Reading the interface of a minibinder for a DUF3617 protein

The starting design is a 76-residue minibinder whose two helices lie against a DUF3617 domain-containing protein from Aurantiacibacter luteus. All structures and binding effects here come from prediction, not measurement.

Target sequence: MRPQAGQYRVTTELLEFSMPGAPAGAADMIRQQMAENQGSEYCLTQAEVDEGYEEMARRSQEAGENCSFRRFDANGGNIDAEMVCATPGQGEMTVTMTGRGTPTSSVMETRLTGSLPGMGEMAMRARATHERIGDC

Starting design: DDDDDDYAFAGRQIKYIVRLFIPVLNLLVKIAEEEIEELEKKNGKKDKKEIKELKKLIKLLKFAIKFLRNVEKTVV

This is the structural model for those sequences.
């Protein structure tokens, strides 16, 4: 399924924030920043639509020396992907993405987790909605 | 028949979501650095342990930022 080029509006919501050692009030400051950026817009050009072919599963073996997709399923407007990067002796990061879309809209939930040796695990999860609102 | 279009759609969505998280992580780094500056002015022994933990947090955040920029390059 190919997205239709056009002007898009984005809304976002912070669903999970866990950050070991974060100063008090950090989550509220992040939510405030996200609220200030609600309804932001971008133009998806036809060139970007045409360019966005791939990726991942067919030529993304260059995802960094220590990165790989553990899974990548994108069928019929459904997305389910997980990418992991682990640097020996330094740490591990994982991003997962699940969502659904049509040529003119999408809802995506993304979770970022990771840790370094000797630290607790961080986690952030957000939902983003993209909606085509017209031509650019 | 449209597998390539589905991959293009997914790659685009990944790129935009990664761009959501990077400014958030940069804000967290700034907050932690400001807290370290406040604690260094006080010069307490307890504050030195807290400063060490905040420096570890900054390391984790910078690692996450590097990871997300790497993911962004992969999907474009």

The binder's first helix runs from an acidic tip beside target Met1 and Tyr53, across a series of strands, to target Pro23. Its second helix lays hydrophobic side chains against target Met93, Leu116 and Met122. Each step edits the binder and is judged against the parent sequence, the best design so far.

Step 1. Q: Does L27E improve complementarity with the target? A: No, predicted binding is about unchanged. Binder Leu27, in the first helix, rests on target Gln33, while glutamate rests on target Ile30. The site apparently tolerates a charge, but the edit is not kept.

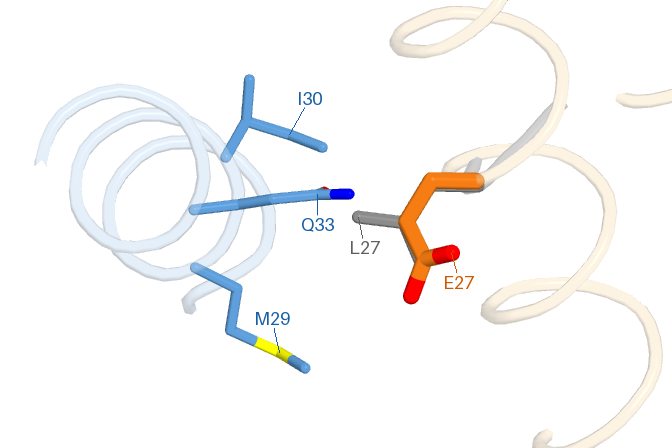
L27E beside target Met29, Ile30 and Gln33, with the old side chain gray, the new one orange and target residues blue. In every panel, a dashed line is a polar contact in that particular model; the text follows the consensus of the predictions, so the two can differ.

Step 2. Q: Is Y7P/Q13I an upgrade? A: No, a predicted downgrade. Near the binder's tip, proline gives up tyrosine's contact with target Phe72. Isoleucine keeps glutamine's contact with target Met108 but loses target Ile79 and cannot hydrogen-bond to target Ser106. Either edit could be responsible.

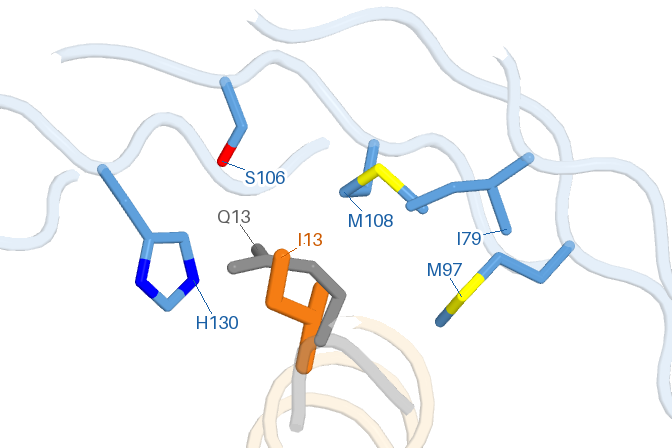
Q13I near target Ile79, Ser106 and Met108.

Step 3. Q: What is your best estimate of how L54R/L60T affects binding? A: It weakens it, by this prediction. In the second helix, binder Leu54 touches target Pro23, whereas arginine finds no stable partner. Binder Leu60 nestles against target Ser115, Leu116, Met119 and Met122, a patch threonine only grazes. Lost hydrophobic packing at either site may explain this.

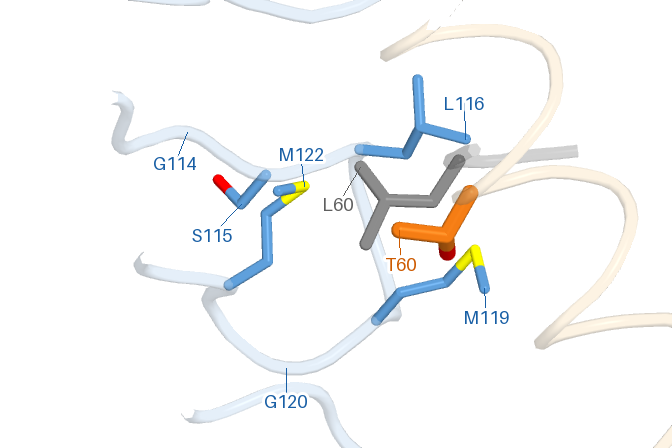
L60T near target Leu116, Met119 and Met122.

Step 4. Q: Does F21L/T74S improve the fit? A: No, modelled binding stays about level. Leucine skims the strand surface that binder Phe21 covers at target Thr110, Leu112, Met124 and Ala126. Serine loses threonine's contact with target Met83 but hydrogen-bonds to the backbone of target Gly64. Gains and losses may cancel.

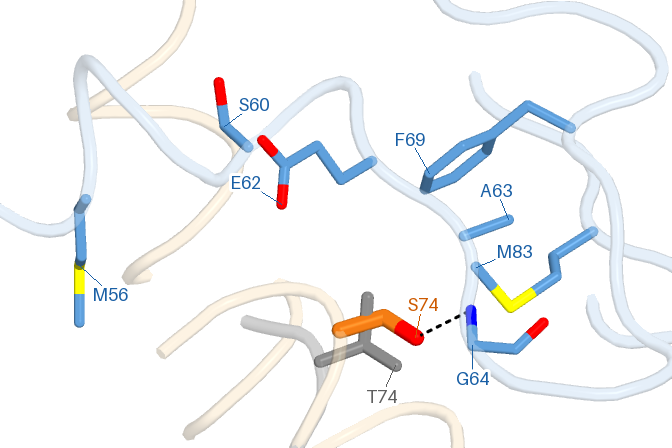
T74S near target Ala63, Gly64 and Met83.

Step 5. Q: Is L20Y an upgrade? A: No, more of a predicted sidegrade. Midway along the first helix, tyrosine keeps leucine's contacts with target Thr12 and Met34 and adds target Ala126. The ring seems to fit without bringing a net benefit.

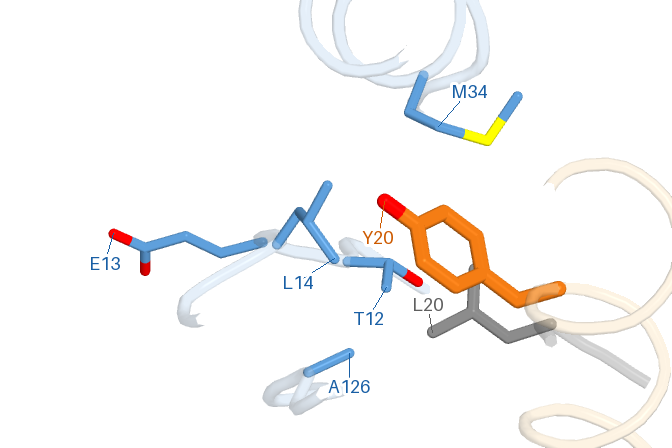
L20Y near target Thr12, Met34 and Ala126.

Step 6. Q: Would you estimate that L28I strengthens, weakens or preserves binding? A: Weakens, by the computed estimate. Like binder Leu28, isoleucine meets target Phe17 and Ile30, and it adds target Met19. These contacts do not explain the decline, though branching next to the backbone generally suits helices less well.

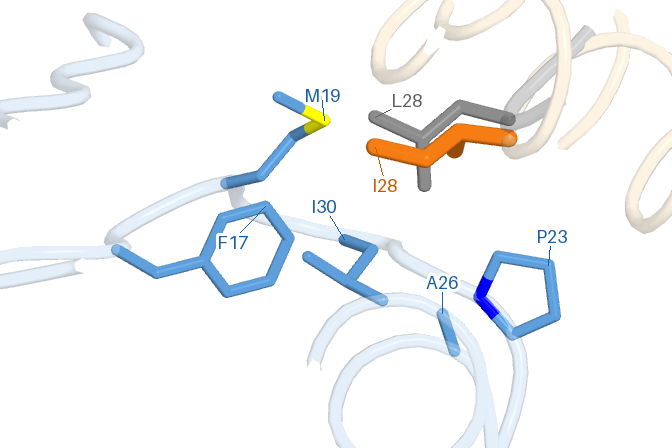
L28I near target Phe17, Met19 and Ile30.

Step 7. Q: Does L60F improve complementarity? A: Yes, predicted binding improves. Phenylalanine retains leucine's contacts with target Leu116 and Met122, trading target Ser115 and Met119 for Gly114. A broad ring plausibly covers this greasy patch better. Far away, binder Tyr7 gains a backbone hydrogen bond to target Ser60. L60F joins the parent sequence.

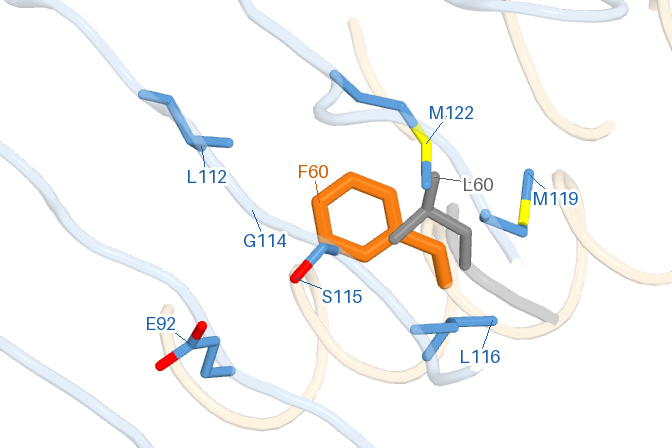
L60F near target Gly114, Leu116 and Met122.

Step 8. Q: Is E35D an upgrade? A: No, a large predicted downgrade. In the parent sequence, binder Glu35 leans on target Pro23 from late in the first helix. Aspartate keeps the charge but is one carbon shorter and hardly reaches, suggesting that length matters.

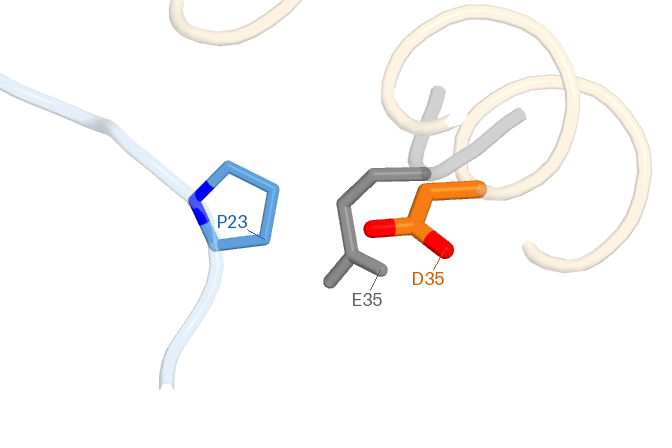
E35D beside target Pro23.

Step 9. Q: By your best estimate, does E35S strengthen, weaken or preserve binding? A: It is predicted to weaken it greatly. Serine also falls short of glutamate's contact with target Pro23. Both replacements are shorter and less favorable to helices, so reach or helix stability may matter. One contact alone hardly explains so large an effect.

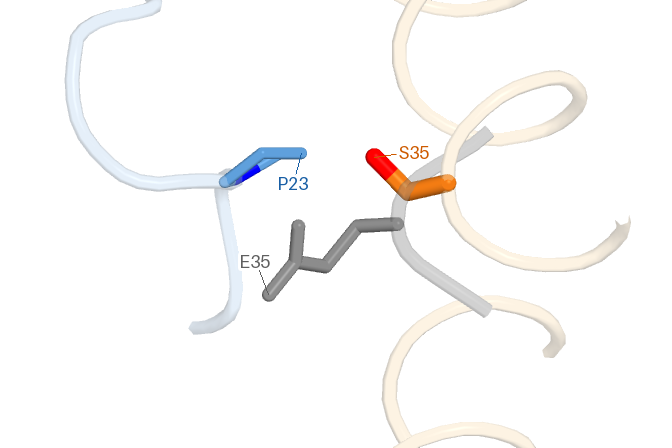
E35S beside target Pro23.

Step 10. Q: Does D5S/L20W make for a better fit? A: No, computed binding worsens sharply. Serine still touches target Met1 but loses aspartate's backbone hydrogen bond to it and its contacts with target Arg2 and Tyr53. Tryptophan extends leucine's contact with target Thr12 to Met34 and Ala126. Tyrosine was tolerated there, which hints at the tip as the problem, but tryptophan's greater bulk could also be responsible.

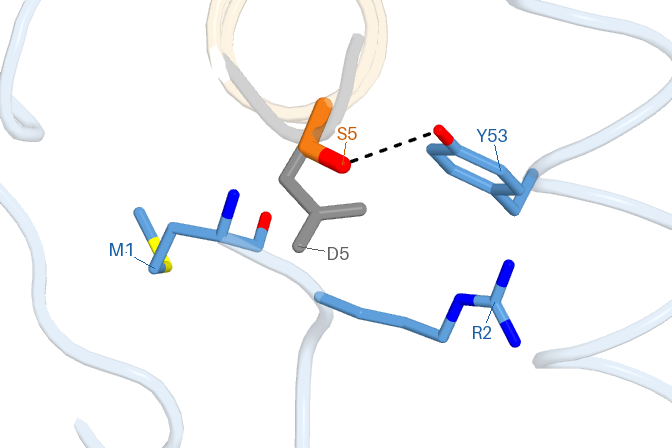
D5S near target Met1, Arg2 and Tyr53.

Step 11. Q: Is A8E an upgrade? A: No, it is modelled as a steep downgrade. Binder Ala8 tucks against Tyr53 and Ala57 on a target helix. Glutamate touches target Gly52 instead, and binder Asp5 and Tyr7 lose backbone hydrogen bonds to the target. A long, charged side chain probably disrupts this snug spot.

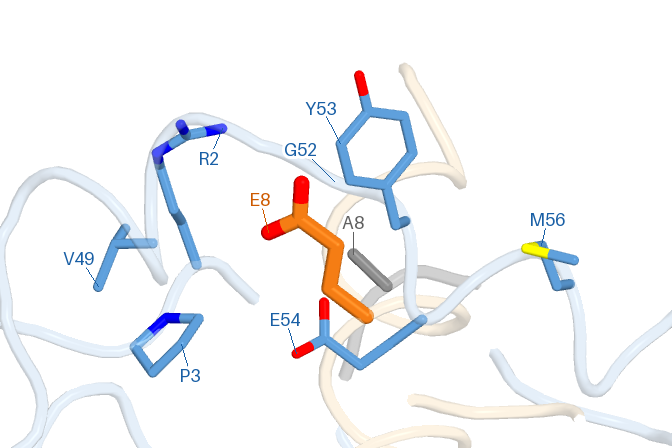
A8E near target Gly52, Tyr53 and Met56.

Step 12. Q: Do you expect Y16T/L27N to strengthen, weaken or preserve binding? A: Weaken it, according to the prediction. Binder Tyr16 hydrogen-bonds to target Tyr42 and rests on target His130, while threonine only hydrogen-bonds to the histidine. Asparagine largely gives up leucine's packing against target Ile30 and Gln33. Position 27 accepted glutamate, so losing the ring is a plausible but unproven cause.

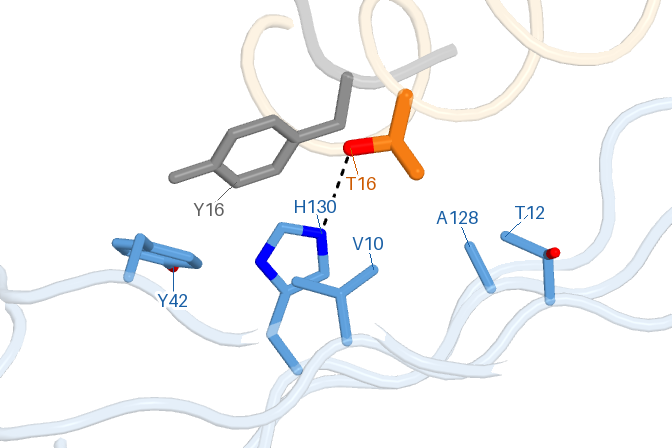
Y16T near target Tyr42 and His130.

Step 13. Q: Does L68V/V71I improve complementarity? A: No, predicted binding worsens. Late in the second helix, binder residue 68 switches from target Met93 to Leu112, while residue 71 keeps target Met83 and adds Val95. Contacts also disappear at the binder's distant tip. Local packing does not clearly implicate either edit.

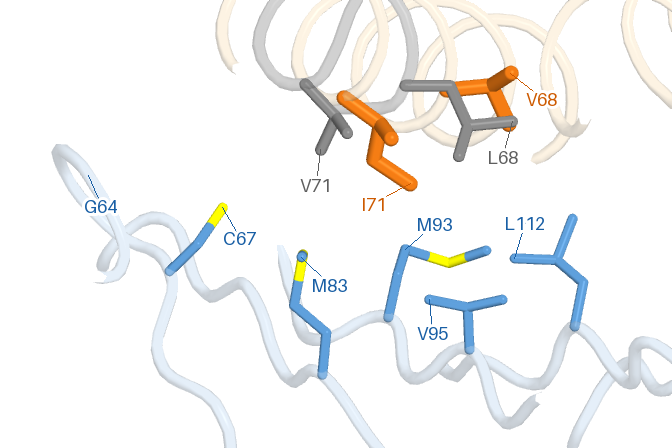
L68V/V71I near target Met83, Met93, Val95 and Leu112.

Step 14. Q: Is V24P an upgrade? A: No, a computed downgrade. Binder Val24 bridges target Ile30 and Met124, but proline reaches only Ile30. Proline also lacks the backbone hydrogen that a helix uses for bonding, so it may distort the first helix.

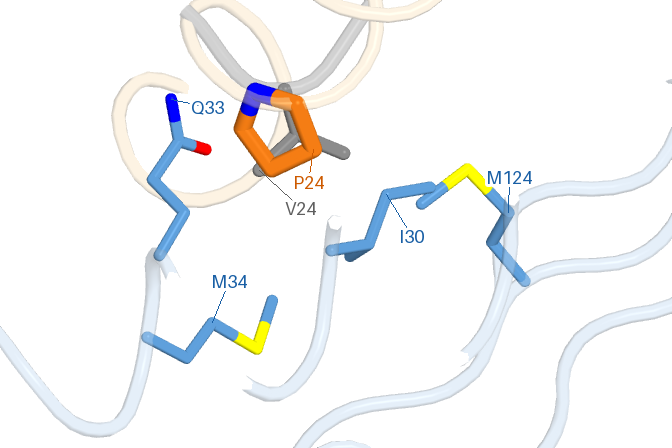
V24P near target Ile30 and Met124.

Step 15. Q: What is your best estimate of the effect of D3N/F63W on binding? A: It strengthens it, by this prediction. Binder residue 3 has no lasting target contact before or after. At position 63, tryptophan keeps phenylalanine's contacts with target Gly91 and Glu92, adds target Met93 and Leu116, and hydrogen-bonds to target Thr87. The larger ring with its polar NH is the likelier contributor, though neither edit is tested alone. Both join the parent sequence.

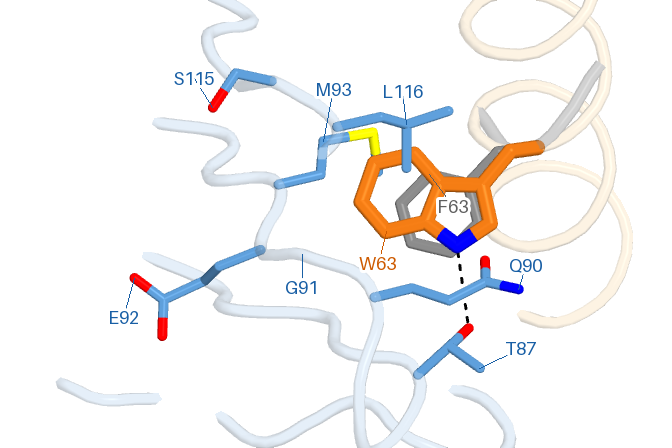
F63W near target Thr87, Gly91, Glu92, Met93 and Leu116.

Step 16. Q: Does A10F improve the fit at the interface? A: No, binding is expected to worsen. Binder Ala10 sits against target Phe72 and Ile79. Phenylalanine leaves Phe72 and spreads toward target Gly77, Arg100 and Met108, while binder Asp5 and Tyr7 lose backbone hydrogen bonds to the target. The added bulk may displace the tip.

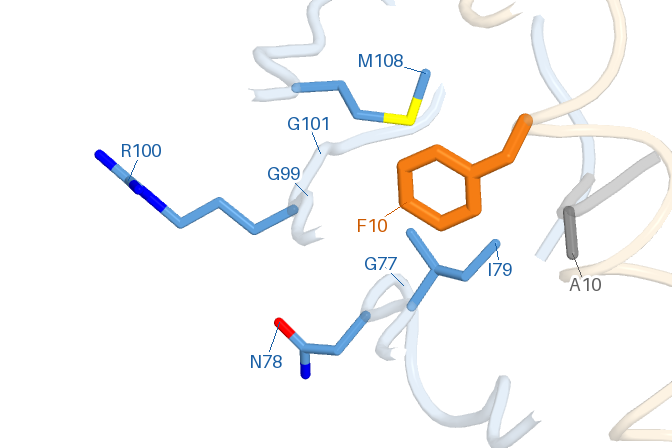
A10F near target Gly77, Ile79, Arg100 and Met108.

Step 17. Q: Is L68Y an upgrade? A: No, the prediction is a sidegrade. Binder Leu68 now only brushes target Met93 and Leu112. Tyrosine reaches target Val95 and Met97 and hydrogen-bonds to target Thr110. Binder Asp5 loses backbone hydrogen bonds, perhaps offsetting those gains, and the edit is not kept.

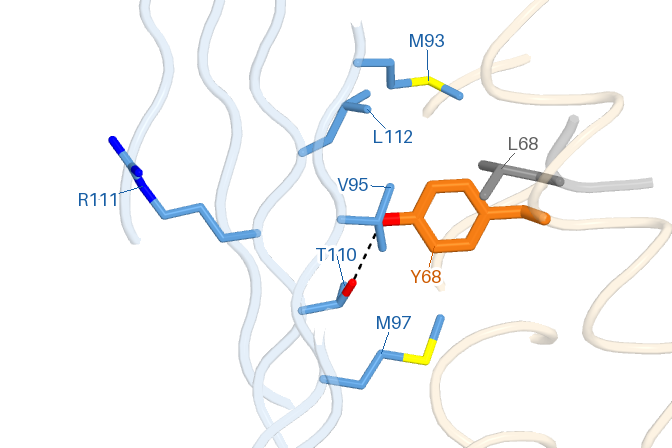
L68Y near target Val95, Met97 and Thr110.

The best design is that of step 15, carrying D3N/L60F/F63W. It is predicted to bind far better than the starting design, with a confidently modelled interface.

Final design: DDNDDDYAFAGRQIKYIVRLFIPVLNLLVKIAEEEIEELEKKNGKKDKKEIKELKKLIKFLKWAIKFLRNVEKTVV

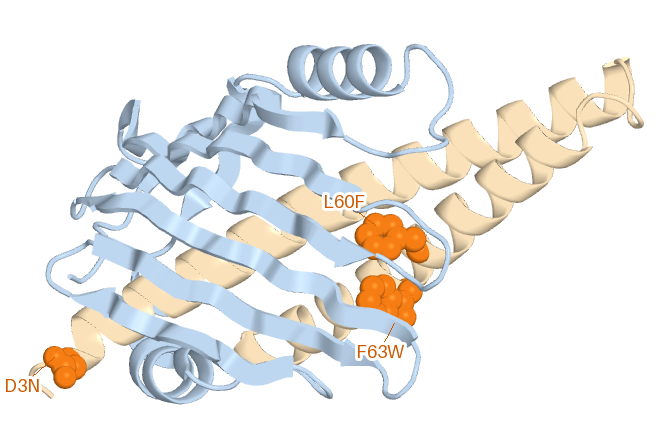
The final complex, with the target pale blue, the binder pale orange and side chains that differ from the start as orange spheres.

What does this target want? The predictions favor aromatic side chains on the binder's second helix: Phe60 against target Leu116 and Met122, and probably Trp63 beside target Thr87 and Met93. On the first helix, they favor small alanines at 8 and 10, valine at 24, leucine at 28 and the long glutamate at 35. Paired edits give weaker support for keeping binder Asp5, Tyr7, Gln13 and Tyr16, which all hydrogen-bond to the target, and binder Leu54.

Binder positions 20 and 68 accept tyrosine, and 27 accepts glutamate, without predicted gain. The models argue against bulk or charge at the alanine sites, proline at 24, and shorter side chains at 35. Extra contacts alone are no guarantee of better predicted binding, especially when hydrogen bonds at the binder's tip are lost.